# Nanobody variants against a bacterial polyketide cyclase

This site on a bacterial polyketide cyclase posed two chemical problems at once. A helix offered aromatic and aliphatic surface to be covered, while the neighbouring strands and loops mixed hydrophobic groups with an aspartate, a lysine and exposed backbone, all costly to bury without polar partners.

Target sequence: MASIVREIIVDAPPESVWATVGDFAGGAQRIAPGVFVDCRVEEGDVRALMFADGKIVRERLIARDEQSRRIVWGWLGDEVTHDNTSMQVFAEGEGRSRLVWIHDTLPDELGAWLAAAMDHLVPVFQQTLATEAKPT

Starting nanobody: EVQLVESGGGLVQPGGSLRLSCAASGFTFSDYEMSWVRQAPGKGLEWIGRIEKDGKTYYNPSLQSLVTISRDNSKNTLYLQMNSLRAEDTATYYCARGFLDFGFLKYWGQGTTVTVSS

This is the structural model for those sequences.
């Protein structure tokens, strides 16, 4: 199983970060503007995310816990036999947060692609979540 | 360095047609799928379509009767043909290239503006 972990320090309080990260229906487009151009909730538990090139991925919500600020979903695709993706928001002090992002995925050959995709998105998430927390 | 430059925008009357071009440089054009995306004033990004390395095309279902994407690998050029244009097609039109097998469009042109007005 590919198991990939990234920790992102975000210059925003945990409540603000969680307000975006924990929003299964709308959070993905807000956290990654220009990456996802559409998100539709299907049958209550699945989101269909459209990338800017029109490719669609579907993800099923597995768990969402408000008190621990943890959300878990699974990538649904013919190329995937198992995926468990989680994001969890921790206080880091001084108005900052630590966002822990984990993919546990089969088959193992997806691991390199997932790591590259996550590394591309880390700075996007860091900037966007900090910007959304600050009043204009 | 990767560069994408759109051209061919302008003012067109409703029902008219327009062909946009995207000149690509700084990479092996034939090795990459390419996409067209637009943004109407005050709106979010909208995917128009994509063309794969082998020329196979995929379109936004809401636009597929109005648009045709083609590529000329010998000229490093991507094209968007638009027909039967309506006021709602007024937007900035971008060409873009990804960097992974999924839809992470990393490289964008500056855009060309199409205005559909009487």
């Amino acid at each position: 199983m590919a198991s990939i972990v990234r920790e992102i320090i975000v210059d925003a309080p945990p409540e603000s970060v969680w307000a975006t990260v924990g929003d299964f229906a709308g959070g993905a487009q807000r956290i990654a503007p220009g990456v996802f151009v559409d998100c539709r909730v299907e049958e209550g538990d699945v989101r269909a995310l459209m990338f800017a090139d029109g490719k669609i991925v579907r993800e099923r919500l597995i768990a969402r816990d408000e008190q621990s600020r943890r959300i878990v979903w699974g990538w649904l695709g013919d190329e995937v036999t198992h995926d468990n993706t989680s994001m969890q928001v921790f206080a880091e002090g001084e108005g900052r947060s630590r966002l822990v992002w984990i993919h546990d995925t089969l088959p193992d050959e997806l691991g390199a692609w997932l790591a590259a995709a996550m590394d591309h998105l880390v700075p996007v998430f860091q900037q966007t979540l900090a910007t959304e927390a600050k009043p204009t | 360095e990767v560069q994408l430059v759109e051209s061919g925008g302008g003012l067109v009357q409703p029902g008219g047609s327009l062909r946009l071009s995207c000149a690509a440089s700084g990479f092996t054009f034939s090795d990459y799928e390419m996409s067209w995306v637009r943004q109407a004033p005050g709106k979010g990004l909208e995917w128009i379509g994509r063309i794969e390395k082998d020329g196979k095309t995929y379109y936004n279902p809401s636009l597929q009767s109005l648009v045709t994407i083609s590529r000329d690998n010998s000229k490093n050029t991507l094209y968007l043909q638009m027909n039967s244009l309506r006021a709602e097609d007024t937007a900035t039109y971008y060409c873009a290239r990804g960097f992974l097998d999924f839809g992470f469009l990393k490289y964008w042109g500056q855009g060309t503006t199409v205005t559909v007005s009487s």

All structures and outcomes were computed rather than measured, with each mutation's effect inferred from how a structure prediction model scored the interface. Residues are numbered sequentially along each chain, not by an antibody scheme.

In the starting model, the nanobody's W47 and R50 hydrogen-bonded to the backbone of target D53, and its E33 formed a salt bridge with target K55. Its CDR3 loop lay against the target helix from W113 to L121. Each candidate was made from, and compared with, the best design so far, called the reference.

## D101->G/F102->T

With D101->G/F102->T in CDR3, the candidate came out ahead in the prediction and became the reference. Glycine gave up a backbone hydrogen bond to target K55, and threonine kept target W113 but lost W75. Binder L100 traded packing against target A116 and A117 for a backbone hydrogen bond to W113. The slimmer loop may have settled differently, though neither mutation could be credited alone.

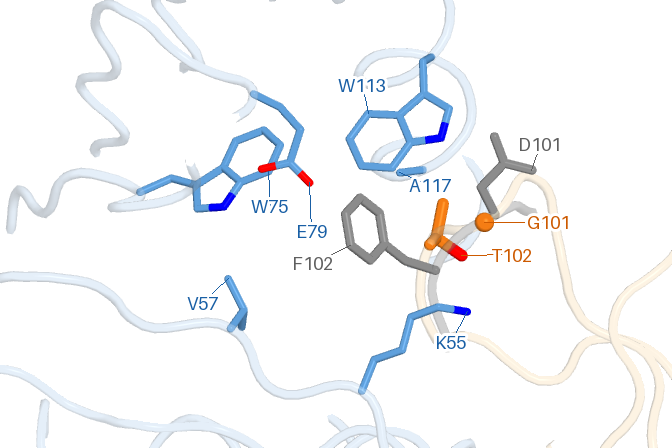
D101->G/F102->T, with old side chains gray, new ones orange and target residues, including K55, W75 and W113, blue. Only one of the repeated predictions is pictured each time, with dashes for its possible hydrogen bonds; some don't hold up in repeat predictions, and the text doesn't count them.

## L105->Y

L105->Y ranked far lower. This CDR3 leucine had rested on the target loop at A52 and D53, and the model could not place the tyrosine variant reliably. The ring was perhaps too bulky so close to the loop.

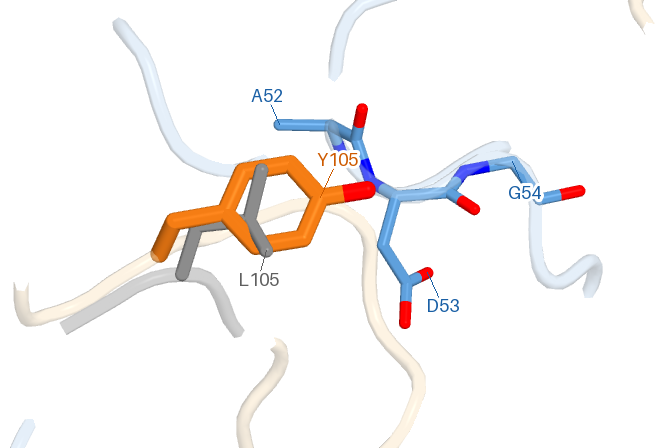
L105->Y overlaid on the reference pose, beside target A52, D53 and G54.

## F104->L

Predicted binding was stronger with F104->L, which was carried forward. Leucine no longer reached target V35 but kept the CDR3 contacts with F51, A117, H120 and L121, while binder F99 shifted from target H120 to A116. This largely hydrophobic patch apparently accommodated a branched aliphatic group better than a flat ring.

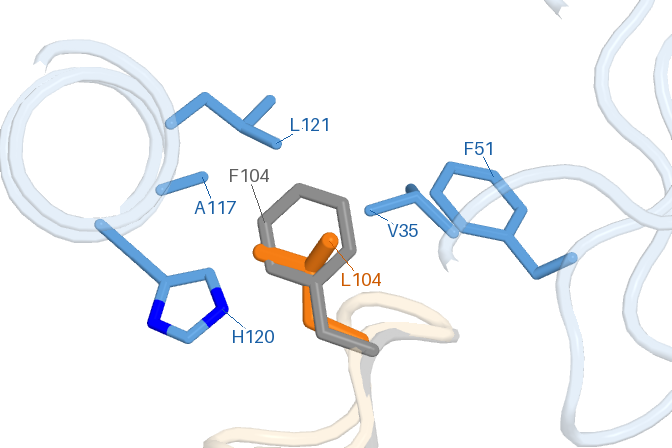
F104->L among target V35, F51, A117, H120 and L121.

## F99->L/G101->N

The pair F99->L/G101->N fell far behind in the prediction. L99 touched target A116 and A117, and N101 restored the backbone hydrogen bond to target K55. However, binder L100 lost its bond to target W113, and binder L104 left target F51. Those losses may have outweighed the gains.

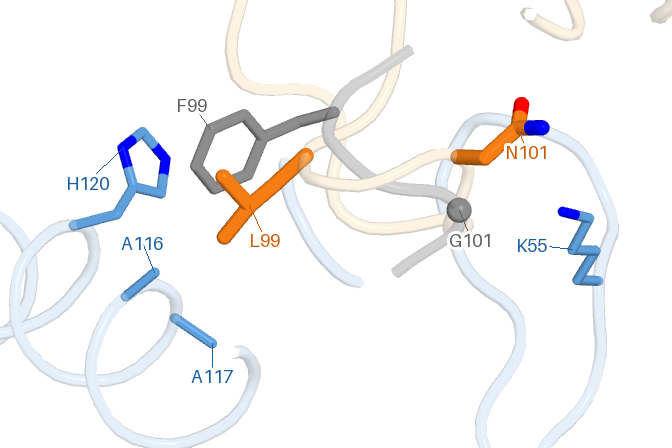
F99->L/G101->N with target K55, A116, A117 and H120.

## G101->D/T102->I

G101->D/T102->I was much less likely to bind, by the model. In the reference, G101 only grazed target K55 and W113, and T102 lay against that tryptophan. No trustworthy pose emerged to show which larger side chain was responsible.

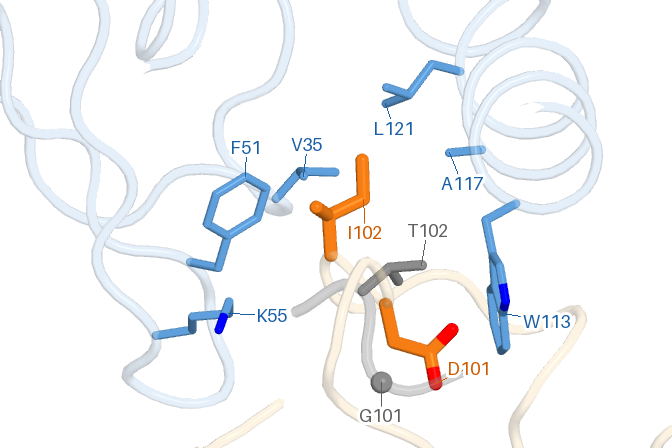
G101->D/T102->I near target F51, K55, W113 and A117.

## K106->Y

K106->Y was far inferior by the score. The lysine, late in CDR3, had leaned on target H120. Tyrosine can stack with histidine, but the candidate's placement was too uncertain to support any such pairing.

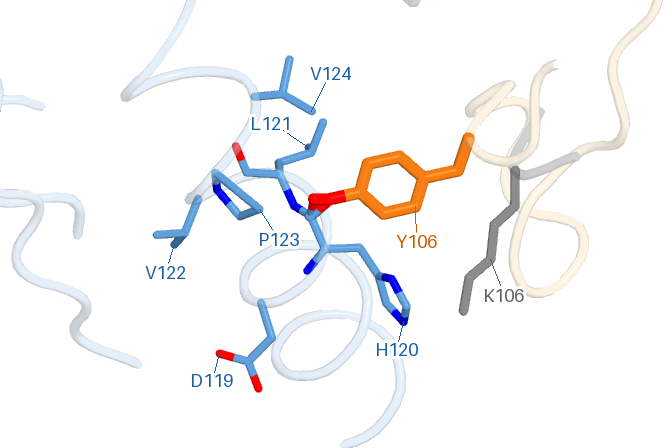
K106->Y with the target stretch from D119 to V124.

## L104->T

L104->T made predicted binding much weaker. Leucine had covered target F51, A117, H120 and L121, and without it the model found no convincing arrangement. Threonine probably filled too little of the patch while bringing a hydroxyl into greasy surroundings.

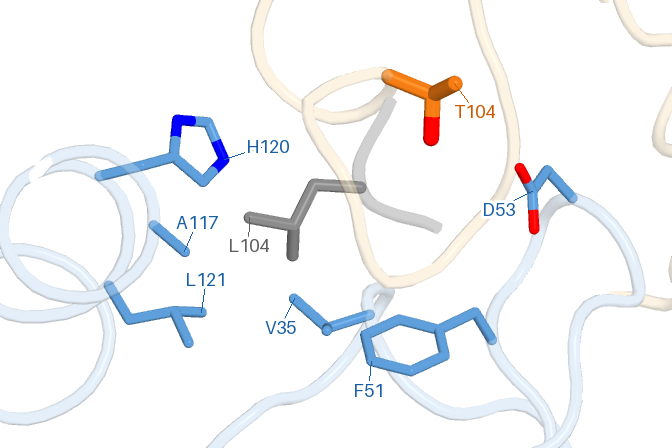
L104->T superimposed on the reference pose, among target F51, A117, H120 and L121.

## G101->Q

G101->Q ranked far below the reference. Glycine's faint contacts with target K55 and W113 did not explain this, and the new pose was unreliable. The loop may have needed glycine's small size or its unusual backbone freedom.

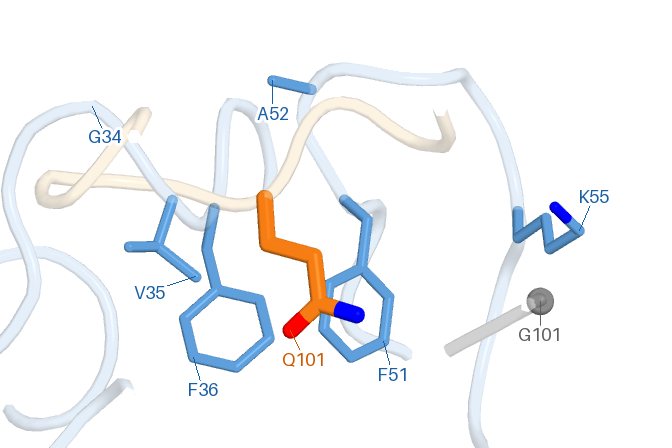
G101->Q laid onto the reference pose, near target F51, A52 and K55.

## T102->M

The T102->M candidate came out far behind in the prediction. Threonine had sat against target W113, whereas methionine gave no dependable complex. Although methionine often pairs well with aromatic rings, it may have been too long here.

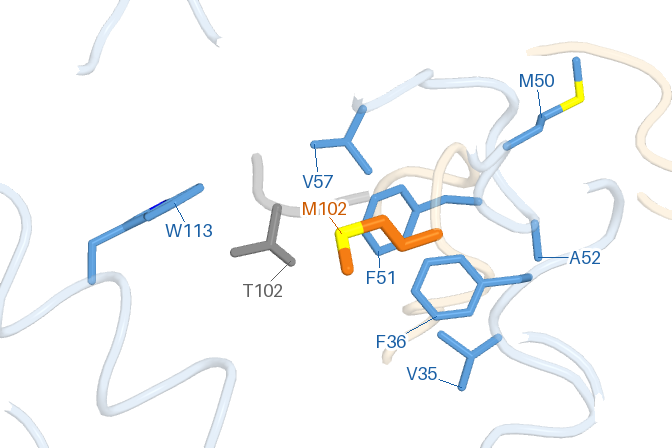
T102->M in the reference pose, with target F51, V57 and W113.

## R50->W/G101->Y

Combining R50->W in CDR2 with G101->Y made binding much less likely, by the model. Arginine had bonded to the target D53 backbone and lain along K55 despite their like charges. With no credible pose, its removal could not be separated from the effect of a ring replacing glycine.

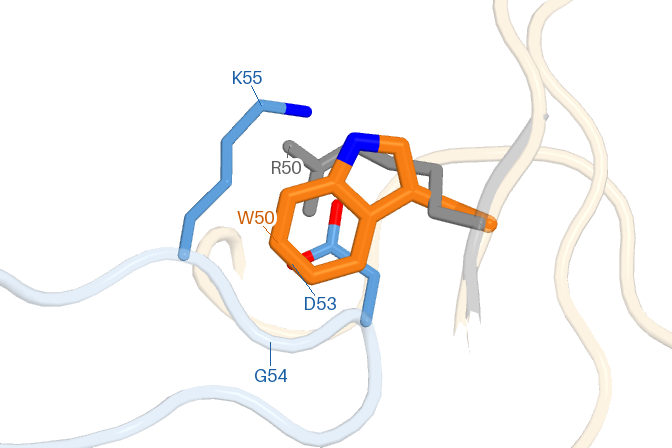
R50->W overlaid on the reference pose, beside target D53, G54 and K55.

## L105->V/K106->R

L105->V/K106->R proved greatly inferior by the score. Leucine had contacted target A52 and D53, and lysine target H120, but the new contacts could not be assigned. Preserving hydrophobicity and charge was not enough, suggesting that shape mattered at one or both positions.

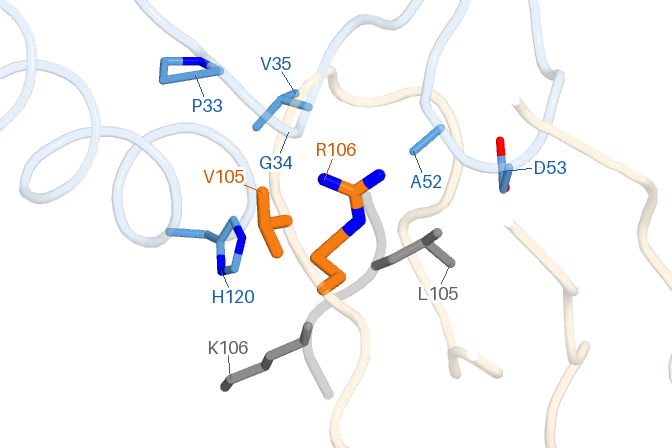
L105->V/K106->R placed on the reference pose, near target A52, D53 and H120.

## G103->R

Predicted binding weakened sharply with G103->R. This CDR3 glycine had skimmed target F51, A52, D53 and K55, and the variant could not be positioned with confidence. There was probably little room for arginine where the loop passed the target.

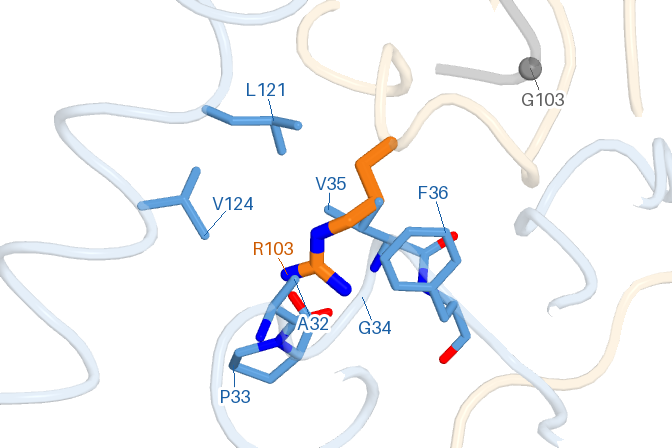
G103->R superimposed on the reference pose, near target G34, V35 and L121.

## L100->G

L100->G ranked much lower. The leucine's contact had been a backbone hydrogen bond to target W113, which glycine could in principle keep, yet no reliable pose remained. The side chain may have helped hold the loop's shape.

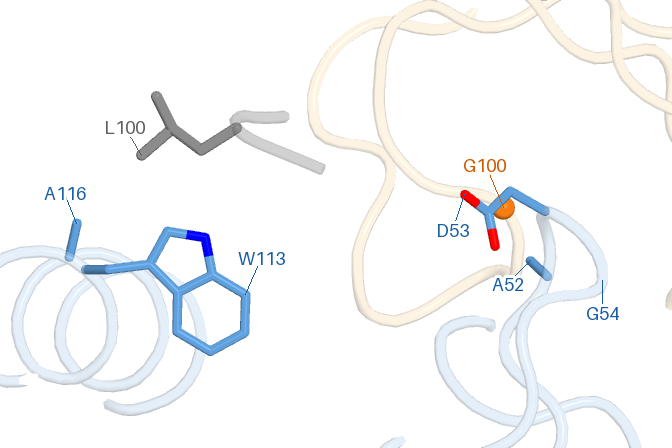
L100->G laid onto the reference pose, with target D53, W113 and A116.

## K106->D

K106->D was superior by the score and became the reference. Aspartate only brushed target H120, where lysine had packed, while binder T102 gained contact with target A117. The shorter side chain or reversed charge may have helped CDR3 settle against the helix, though no new salt bridge appeared.

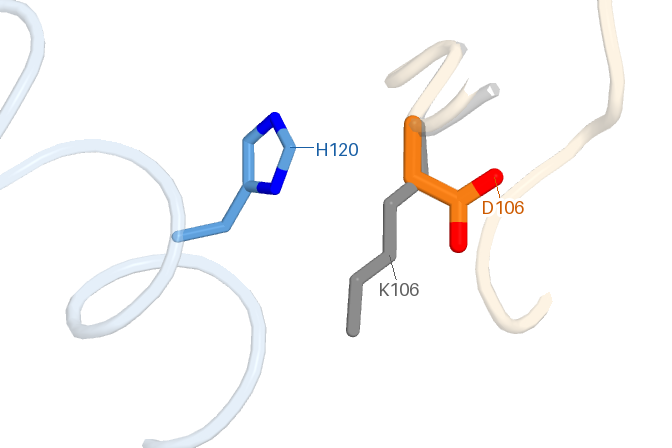
K106->D beside target H120.

## T102->I/L104->I

T102->I/L104->I came out behind the new reference in the prediction. I102 kept target W113 and A117, whereas I104 lost A117. Gains elsewhere, including a backbone hydrogen bond from binder G101 to target K55, did not compensate, and the contacts left the cause unclear.

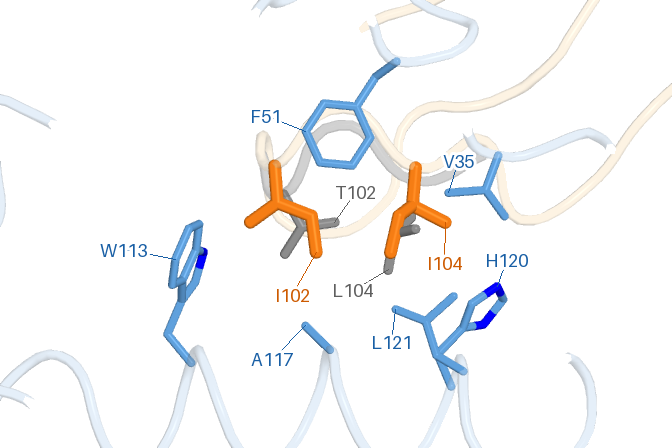
T102->I/L104->I among target F51, W113, A117, H120 and L121.

## G101->D/L104->F

Restoring two starting residues with G101->D/L104->F gave weaker predicted binding. D101 hydrogen-bonded to target W113 and F104 regained target V35, but binder T102 lost target A117. The result agreed with the earlier preferences for glycine and leucine.

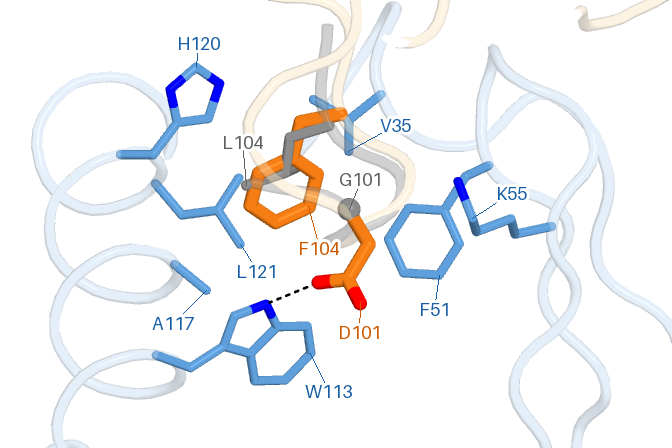
G101->D/L104->F with target V35, F51, K55, W113 and A117.

## F99->I/G101->A

F99->I/G101->A left the nanobody much less likely to bind, by the model. Residue 99 moved from target A116 to H120, while alanine, like glycine, scarcely met target K55 and W113. Such modest changes did not explain the drop, which may have reflected the lost ring or reduced backbone freedom.

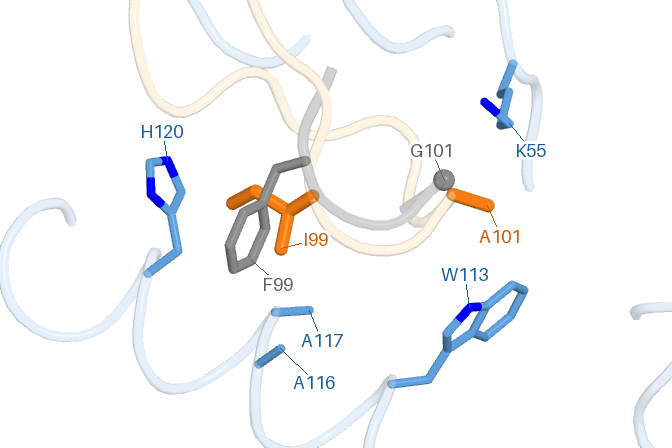
F99->I/G101->A near target K55, W113, A116 and H120.

## T102->I

On its own, T102->I ranked far lower. Isoleucine retained target W113 and A117, and binder F99 and L100 even added packing along the helix, so the contacts offered no explanation. Threonine's hydroxyl or smaller size may have suited the loop. The milder loss with T102->I/L104->I suggested that these positions influenced each other.

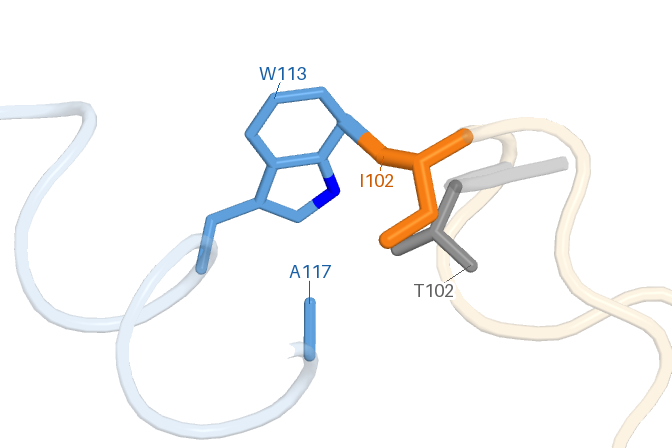
T102->I beside target W113 and A117.

## The highest-ranked design

The best design carried D101->G/F102->T/F104->L/K106->D and came out far ahead of the start, with a confidently predicted interface.

Final sequence: EVQLVESGGGLVQPGGSLRLSCAASGFTFSDYEMSWVRQAPGKGLEWIGRIEKDGKTYYNPSLQSLVTISRDNSKNTLYLQMNSLRAEDTATYYCARGFLGTGLLDYWGQGTTVTVSS

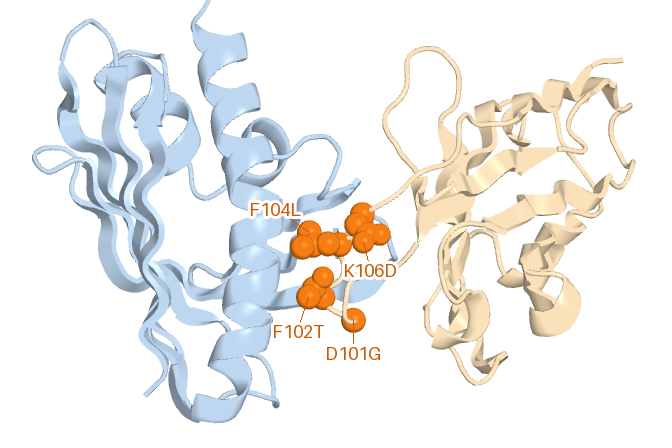
The final complex, with the target pale blue, the nanobody pale orange and side chains differing from the start as orange spheres.

## What this target wants from a binder

The predictions favored a compact CDR3. On the binder, they preferred leucine at 104 to span target F51, A117, H120 and L121, small, polar threonine at 102 against target W113 and A117, and glycines at 101 and 103. Aspartate did best at 106, near target H120. They also favored keeping binder L100, with its backbone bond to target W113, and L105, against target A52 and D53. Binder F99, on target A116, was changed only in paired mutations, so its role was less certain.

Around the target's A52 to K55 turn, binder E33 supplied a salt bridge, W47 and R50 hydrogen bonds to the backbone, and S35 and W108 packing, although none was tested alone.

The predictions disfavored long side chains in place of those glycines, larger hydrophobic residues at 102, a small polar one at 104, and tyrosine at 105 or 106. Added contacts were a poor guide, since several candidates gained them and still ranked lower.